# A helical minibinder against a Nostocales helix-turn-helix protein

The target is a helix-turn-helix domain-containing protein from Nostocales. Its site spans two helical stretches and the loop between them, where a hydrophobic patch lies beside several acidic side chains.

Target sequence: MKSGWKEQLFNLKPSQSGVDPLILPMSKTKATKILGICPRTLERWAKVAGLIPEYRLILMRMKTFADQNNLKAPPITPYQVWVVGKIGELFGDLEQGIDKKPFVKAIVETNKTEYTRSEFEKDHLRFTSNVLGEANV

Starting binder sequence: STEGLSPDGKELVEKFNPVFIPAIKILIKLIKARKAAGGATRKALSKQIRKLVKKQYKLFKRTVKRLLQIEGLIN

Here is the predicted structure of the unmutated complex.
């Protein structure tokens, strides 16, 4: 996984439409480039993200959007990428040579409040504040 | 969740969770502490995390195998 993925996610540029880039869905190809992972890894981590109720809600909206627009696959929102990226960090935090998935699932299940939309917005604000502070020093 | 499990399967999960859930909470704390640490402290925390994960993985595998036997899915 790419070490600077959160910076890339939070530095997405607005489109010419002026839509907030933090709500604008992206292709799964773009999400894999932000995270620095292959599509199979994205799918694997996204299955764990399904434990999070707000993630599931957005997933269903993206499936509906894909169906209504005849897309081959649902797009993924910045919030969803953030959840998947945090789950990917858990896989990197654990020891190699074991099946990590049961432990990652247990951590997410025990710690669900860390993956809410509210926590995503707080993390973005912390990132923005740090960048502004560094620019002023 | 124990939904759909036999009474013996439910009992096994109910005995497992009081051991496993506290261990997961400790693991979360150790991971958070390691992210904030550097140098020798970070290496010591990585060793503690490795030990805890290995111990809990053995227990988890044994419990899952026993659950599958109880539910008639393996011998």
């Amino acid at each position: 996984m790419k070490s600077g993925w959160k910076e890339q996610l939070f530095n997405l540029k607005p489109s010419q439409s002026g839509v907030d880039p933090l709500i604008l869905p992206m292709s799964k190809t773009k999400a894999t480039k932000i995270l620095g992972i292959c599509p199979r890894t994205l799918e694997r981590w996204a299955k764990v993200a399904g434990l999070i109720p707000e993630y599931r809600l957005i997933l269903m909206r993206m499936k509906t959007f894909a169906d209504q627009n005849n897309l081959k696959a649902p797009p993924i929102t910045p919030y969803q990428v953030w959840v998947v990226g945090k789950i990917g960090e858990l896989f990197g935090d654990l020891e190699q040579g074991i099946d990590k998935k049961p432990f990652v699932k247990a951590i997410v299940e025990t710690n669900k409040t860390e993956y809410t939309r509210s926590e995503f917005e707080k993390d973005h604000l912390r990132f923005t504040s740090n960048v502004l502070g560094e620019a002023n020093v | 969740s124990t939904e759909g499990l036999s009474p013996d399967g439910k009992e096994l999960v109910e005995k497992f969770n009081p051991v496993f859930i506290p261990a997961i909470k400790i693991l979360i704390k150790l991971i958070k502490a390691r992210k904030a640490a550097g140098g020798a402290t970070r290496k010591a925390l990585s060793k503690q995390i490795r030990k805890l994960v290995k111990k809990q993985y053995k227990l988890f595998k044994r419990t899952v195998k026993r659950l599958l036997q109880i539910e008639g899915l393996i011998n």

The 75-residue binder presents two helices. Helix 1 meets target Asp93, Leu94 and the stretch from Ala106 to Asn111, while helix 2 covers the region from Glu95 to Phe103. Every residue numbered above 75 here is the target's, and the rest are the binder's.

Nothing here is measured: the structures are predicted, and each effect comes from comparing computed interfaces. Each trial mutates the incumbent, the best design so far.

## Helix 2 and the charged edge

Trial 1 changes Gln56 to Tyr and Tyr57 to Arg in helix 2. Both original residues rest on target Phe103, and Tyr57 also reaches Ile98 and Asp99. Within the binder, the change is predicted to decrease affinity sharply. The variant has no reliable placement; disturbed packing around Phe103 is plausible, but either mutation could be responsible.

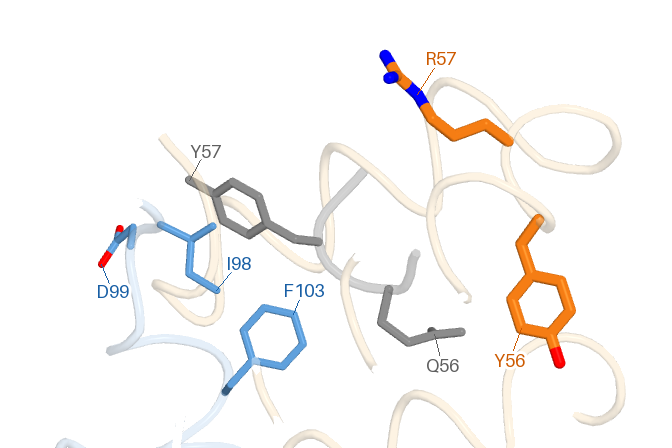
Gln56 to Tyr and Tyr57 to Arg overlaid on the incumbent's pose, with old side chains gray, new ones orange, and target Ile98, Asp99 and Phe103 blue. Throughout, dashed lines are the polar contacts of just the one model drawn; the text counts only contacts that most of the models share.

Trial 2 pairs Tyr57 to Ser with Phe60 to Arg, replacing the rings that cover target Ile98, Asp99 and Phe103, and Pro102, respectively. In silico, affinity falls far below the incumbent's. No dependable pose emerges. Losing both rings may remove too much nonpolar surface, though their contributions cannot be separated here.

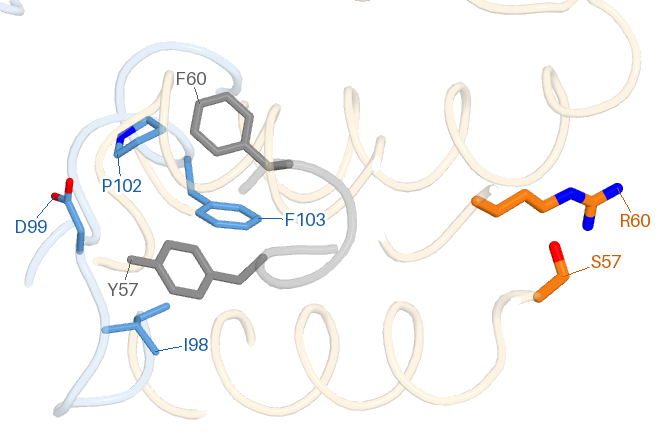
Tyr57 to Ser and Phe60 to Arg, superimposed near target Ile98, Asp99, Pro102 and Phe103.

Trial 3 takes Lys35 to Asn in helix 1 and Arg50 to Asn in helix 2. The lysine forms a salt bridge with target Asp93, and the arginine lies against Glu95. This set underperforms the incumbent by a wide predicted margin. Its contacts are uncertain, but removing two positive charges beside an acidic edge probably hurts.

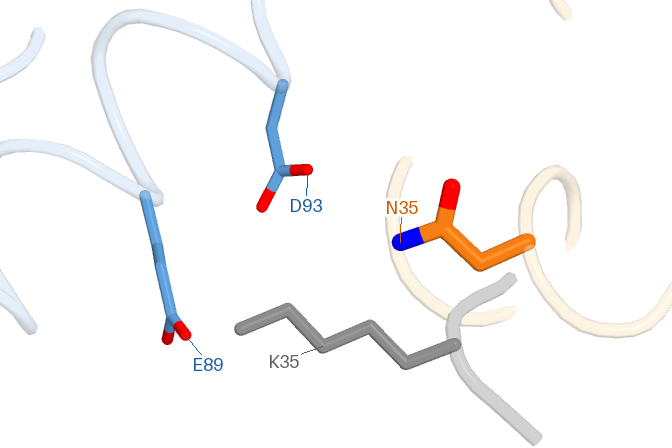
Lys35 to Asn, with target Glu89 and Asp93.

Trial 4 changes only Phe60 to Asp, where the ring packs against target Pro102. The mutation decreases the binder's predicted affinity. The model settles on no clear arrangement; a carboxylate is presumably a poor partner for proline's nonpolar ring.

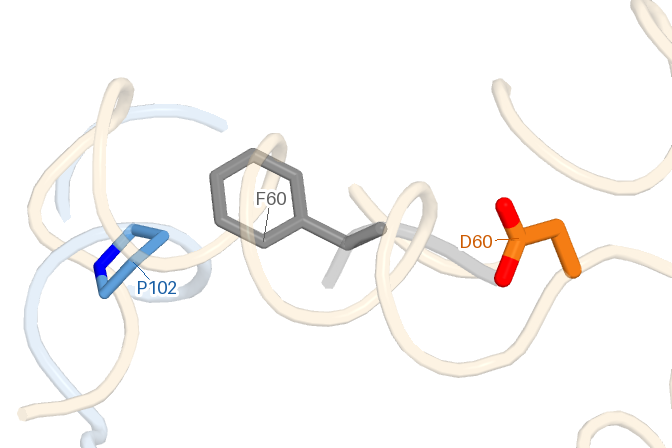
Phe60 to Asp, overlaid beside target Pro102.

## Helix 1 and its neighbours across the interface

Trial 5 makes Lys32 to Arg and Arg34 to Lys. Lys32 only grazes target Asn111, whereas Arg34 holds Asp93 through a salt bridge and a hydrogen bond to its backbone. Computed affinity declines relative to the incumbent, and the pose is unresolved. Charge is conserved, so side-chain shape or hydrogen-bond geometry probably matters.

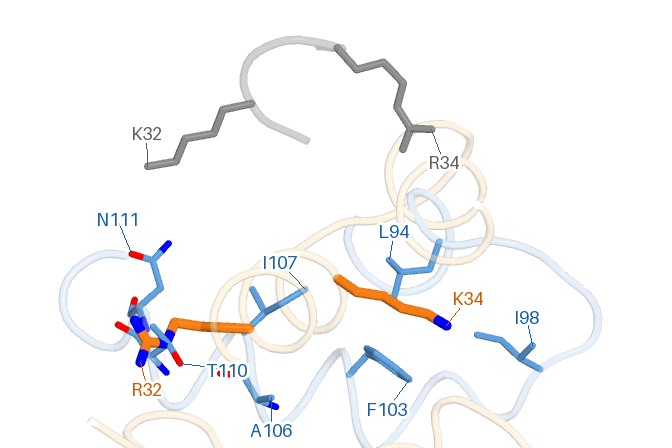
Lys32 to Arg and Arg34 to Lys on the incumbent's pose, with target residues including Leu94, Ile107 and Asn111.

Trial 6 changes Phe20 to Trp, at a helix 1 position touching target Ala106. The variant is predicted to outperform the incumbent by a large margin and replaces it. Trp20 keeps Ala106 and adds Phe103, suggesting that the larger indole spans more of the hydrophobic patch.

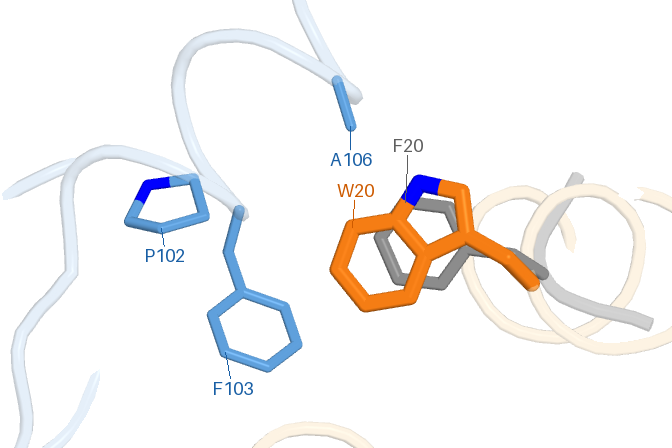
Phe20 to Trp, with target Pro102, Phe103 and Ala106.

Trial 7 takes Ile31 to Tyr, where the isoleucine sits against target Asp93. The change greatly decreases modelled affinity. There is no trustworthy pose to inspect, but a long aromatic side chain may not fit this space.

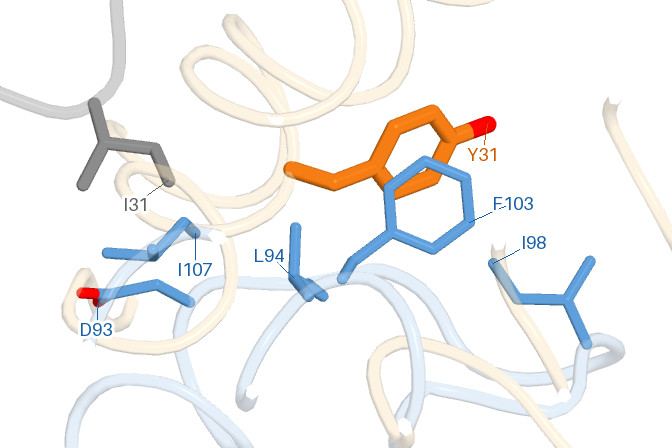
Ile31 to Tyr, superimposed near target Asp93, Leu94, Ile98, Phe103 and Ile107.

Trial 8 changes Arg50 to Ala. In this incumbent, the arginine both packs against target Glu95 and forms a salt bridge with it. In silico, affinity drops steeply. The variant cannot be placed with confidence, and this single mutation suggests that arginine's charge, reach or both matter at the target loop.

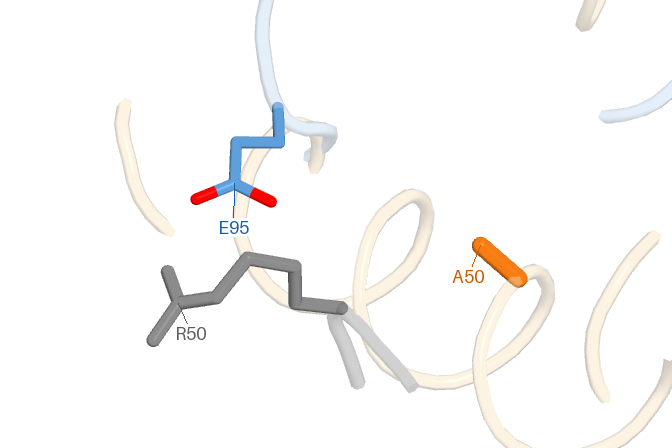
Arg50 to Ala, overlaid beside target Glu95.

Trial 9 combines Leu27 to Asn with Ile31 to Val. Leu27 contacts target Leu94 and Ile107, and Ile31 contacts Asp93. The pair falls far short of the incumbent in prediction, with no well-defined pose. A polar amide among hydrophobic residues is a likely cost, although the shorter valine could contribute.

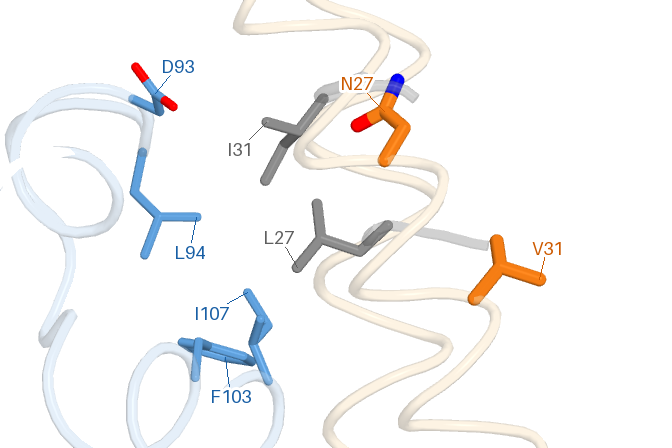
Leu27 to Asn and Ile31 to Val, with target Asp93, Leu94, Phe103 and Ile107.

## Around the hydrophobic patch and the loop

Trial 10 makes Glu14 to Ala and Phe60 to Tyr. Glu14 in helix 1 has no persistent target contact, while Phe60 rests on Pro102. Together the mutations increase predicted affinity, and both are carried forward. Tyr60 still lies on Pro102 and Ala14 gains no steady partner, so the contacts neither explain the gain nor assign it.

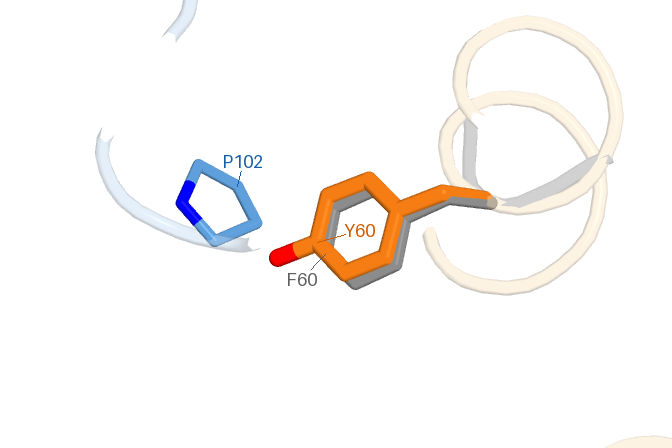
Phe60 to Tyr, with target Pro102.

Trial 11 changes Ile24 to Tyr, where helix 1 packs against target Ala106 and Ile107. Computed affinity declines sharply relative to the incumbent. The binding arrangement is uncertain; the ring may be too bulky where the helices approach closely.

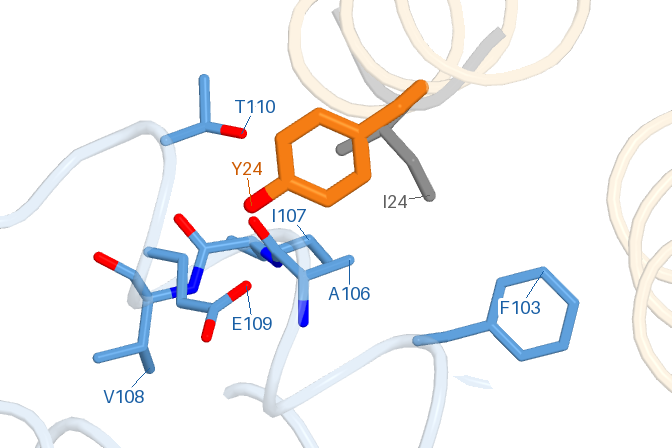
Ile24 to Tyr on the incumbent's pose, with target residues including Phe103, Ala106, Ile107 and Thr110.

Trial 12 pairs Lys25 to Met with Arg50 to Leu. Lys25 just brushes target Thr110, and Arg50 makes its salt bridge to Glu95. This set is predicted to underperform the incumbent badly and yields no reliable pose. Leucine cannot pair with a carboxylate, which fits the alanine result, though Met25 may share the blame.

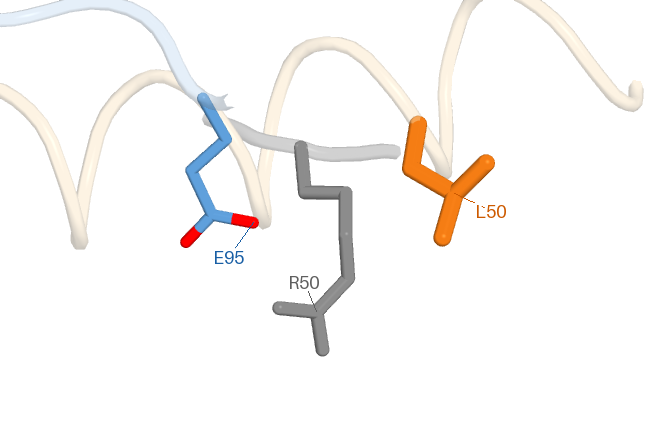
Arg50 to Leu, superimposed beside target Glu95.

Trial 13 takes Lys35 to Arg and Tyr57 to Ser. Lys35 pairs with target Asp93, and Tyr57 covers Ile98, Asp99 and Phe103. The change increases the binder's modelled affinity, making this the incumbent. Arg35 retains the salt bridge, Ser57 touches only Phe103, and binder Leu27 loses its contact with Leu94. Arginine may engage the aspartate more favorably, but the contacts do not account for the gain, and neither mutation is isolated. Ser57 is tolerated here, which casts suspicion on Arg60 in trial 2.

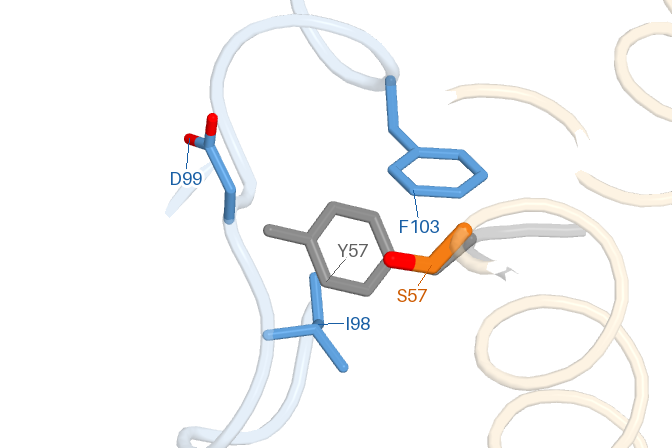
Tyr57 to Ser, with target Ile98, Asp99 and Phe103.

Trial 14 combines Ile24 to Trp with Arg50 to Gly. The isoleucine contacts target Ala106 and Ile107, the arginine Glu95. In silico, affinity sinks far below the incumbent's, and no convincing pose appears. Crowding at 24, the missing charge at 50 and glycine's low helix propensity could all contribute.

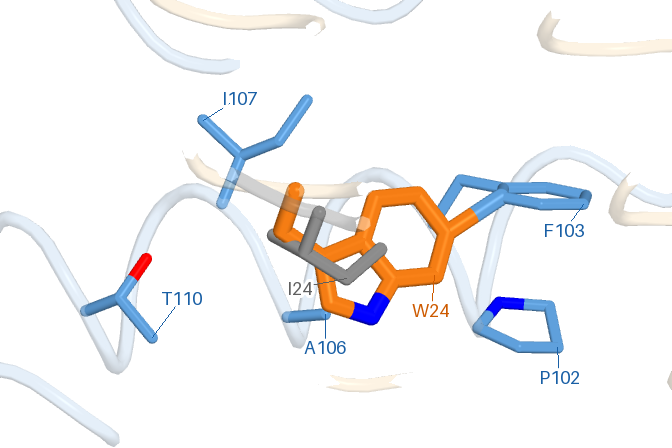
Ile24 to Trp, with target Pro102, Phe103, Ala106, Ile107 and Thr110.

Trial 15 changes Trp20 to Phe and Tyr60 to Lys. Trp20 spans target Phe103 and Ala106, and Tyr60 covers Pro102. In prediction, the pair trails the incumbent by a long way. Its placement is unclear, but reversing trial 6 and again putting a charge at 60 are both likely costs.

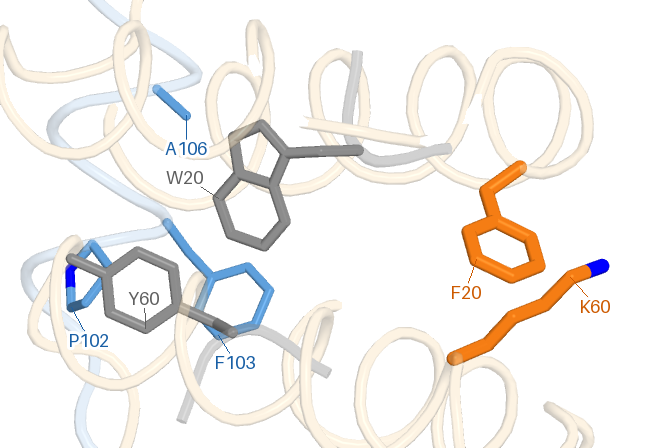
Trp20 to Phe and Tyr60 to Lys, overlaid near target Pro102, Phe103 and Ala106.

## The rim and the surroundings of target Phe103

Trial 16 makes Lys32 to Arg alone. In this incumbent, the lysine forms a salt bridge with target Glu114. The mutation leaves predicted affinity about the same and is not kept. Arg32 makes the same bridge, so either cation seems to serve. This points toward Arg34 to Lys as the liability in trial 5, although the background differs.

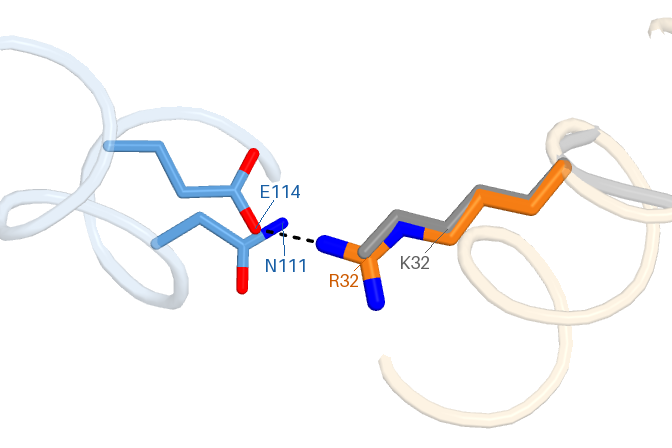
Lys32 to Arg, with target Asn111 and Glu114.

Trial 17 changes Gln56 to Asp, where the glutamine lies against target Phe103. Computed affinity declines steeply from the incumbent's. No pose is secure, and a shorter, negatively charged side chain probably suits the aromatic surface poorly.

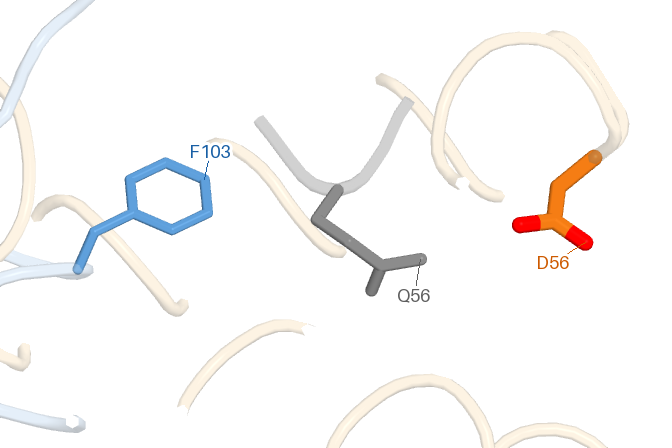
Gln56 to Asp, superimposed beside target Phe103.

Trial 18 pairs Leu27 to Phe with Tyr60 to Met. Leu27 now contacts target Phe103 and Ile107, while Tyr60 remains on Pro102. This set is predicted to underperform the incumbent heavily. With the geometry unresolved, crowding at 27 and loss of the ring at 60 are both plausible causes.

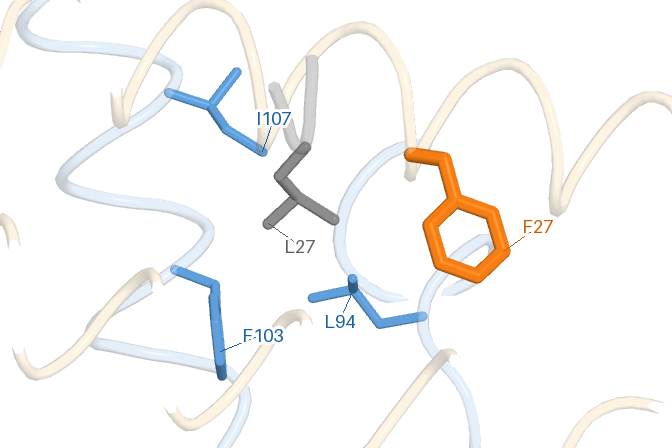
Leu27 to Phe, with target Leu94, Phe103 and Ile107.

Trial 19 takes Leu27 to Gln and Ser46 to Asp. The leucine packs against target Phe103 and Ile107, and Ser46 in helix 2 scarcely reaches Glu95. The change greatly decreases expected affinity and leaves no dependable pose. Glutamine may bring unwelcome polarity to the patch, and aspartate may repel Glu95.

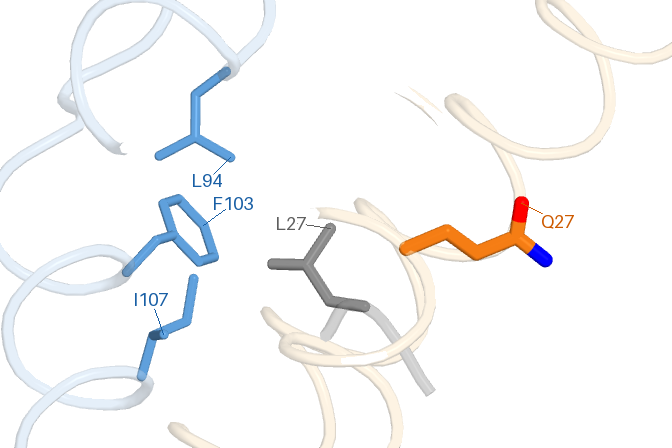
Leu27 to Gln, with target Leu94, Phe103 and Ile107.

## The whole interface

The best design is the one from trial 13, carrying Glu14 to Ala, Phe20 to Trp, Lys35 to Arg, Tyr57 to Ser and Phe60 to Tyr. Its predicted binding is far better than the starting design's, and its interface is modelled with confidence.

Final binder sequence: STEGLSPDGKELVAKFNPVWIPAIKILIKLIKARRAAGGATRKALSKQIRKLVKKQSKLYKRTVKRLLQIEGLIN

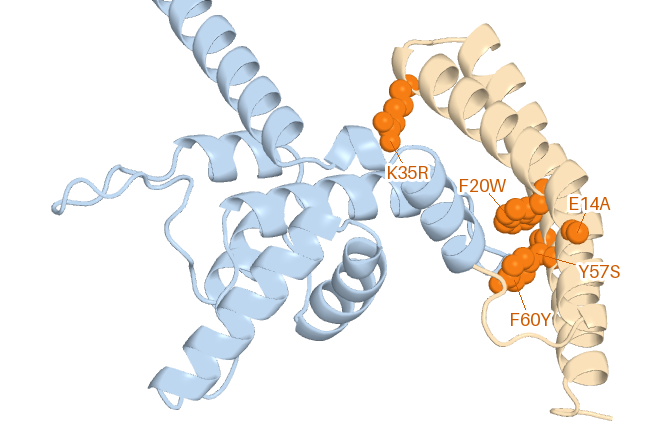
The final complex, with the target pale blue, the binder pale orange and side chains that differ from the start as orange spheres.

The predictions favor a closely fitted hydrophobic centre over target Phe103, Ala106 and Ile107. Tryptophan at binder position 20 gives the only gain traceable to one mutation. Beside it, they favor medium-sized aliphatic residues, Ile24 and Leu27, while the untested Ile28 extends the packing to target Thr110 and Asn111. On helix 2, they favor an aromatic ring at 60 over Pro102 and glutamine at 56 against Phe103. Val53, also untested, contacts Ile98 and Phe103, and position 57 can be small, at least alongside Arg35.

At the acidic edges, the predictions favor long, positively charged side chains: Arg50 for target Glu95, Arg34 and Arg35 around Asp93, and lysine or arginine at 32 for Glu114. They argue against bulky rings at 24 or 31, aspartate at 56 or 60, and removing Arg50. Polar or aromatic replacements for Leu27 also look best avoided, though that evidence comes only from paired mutations.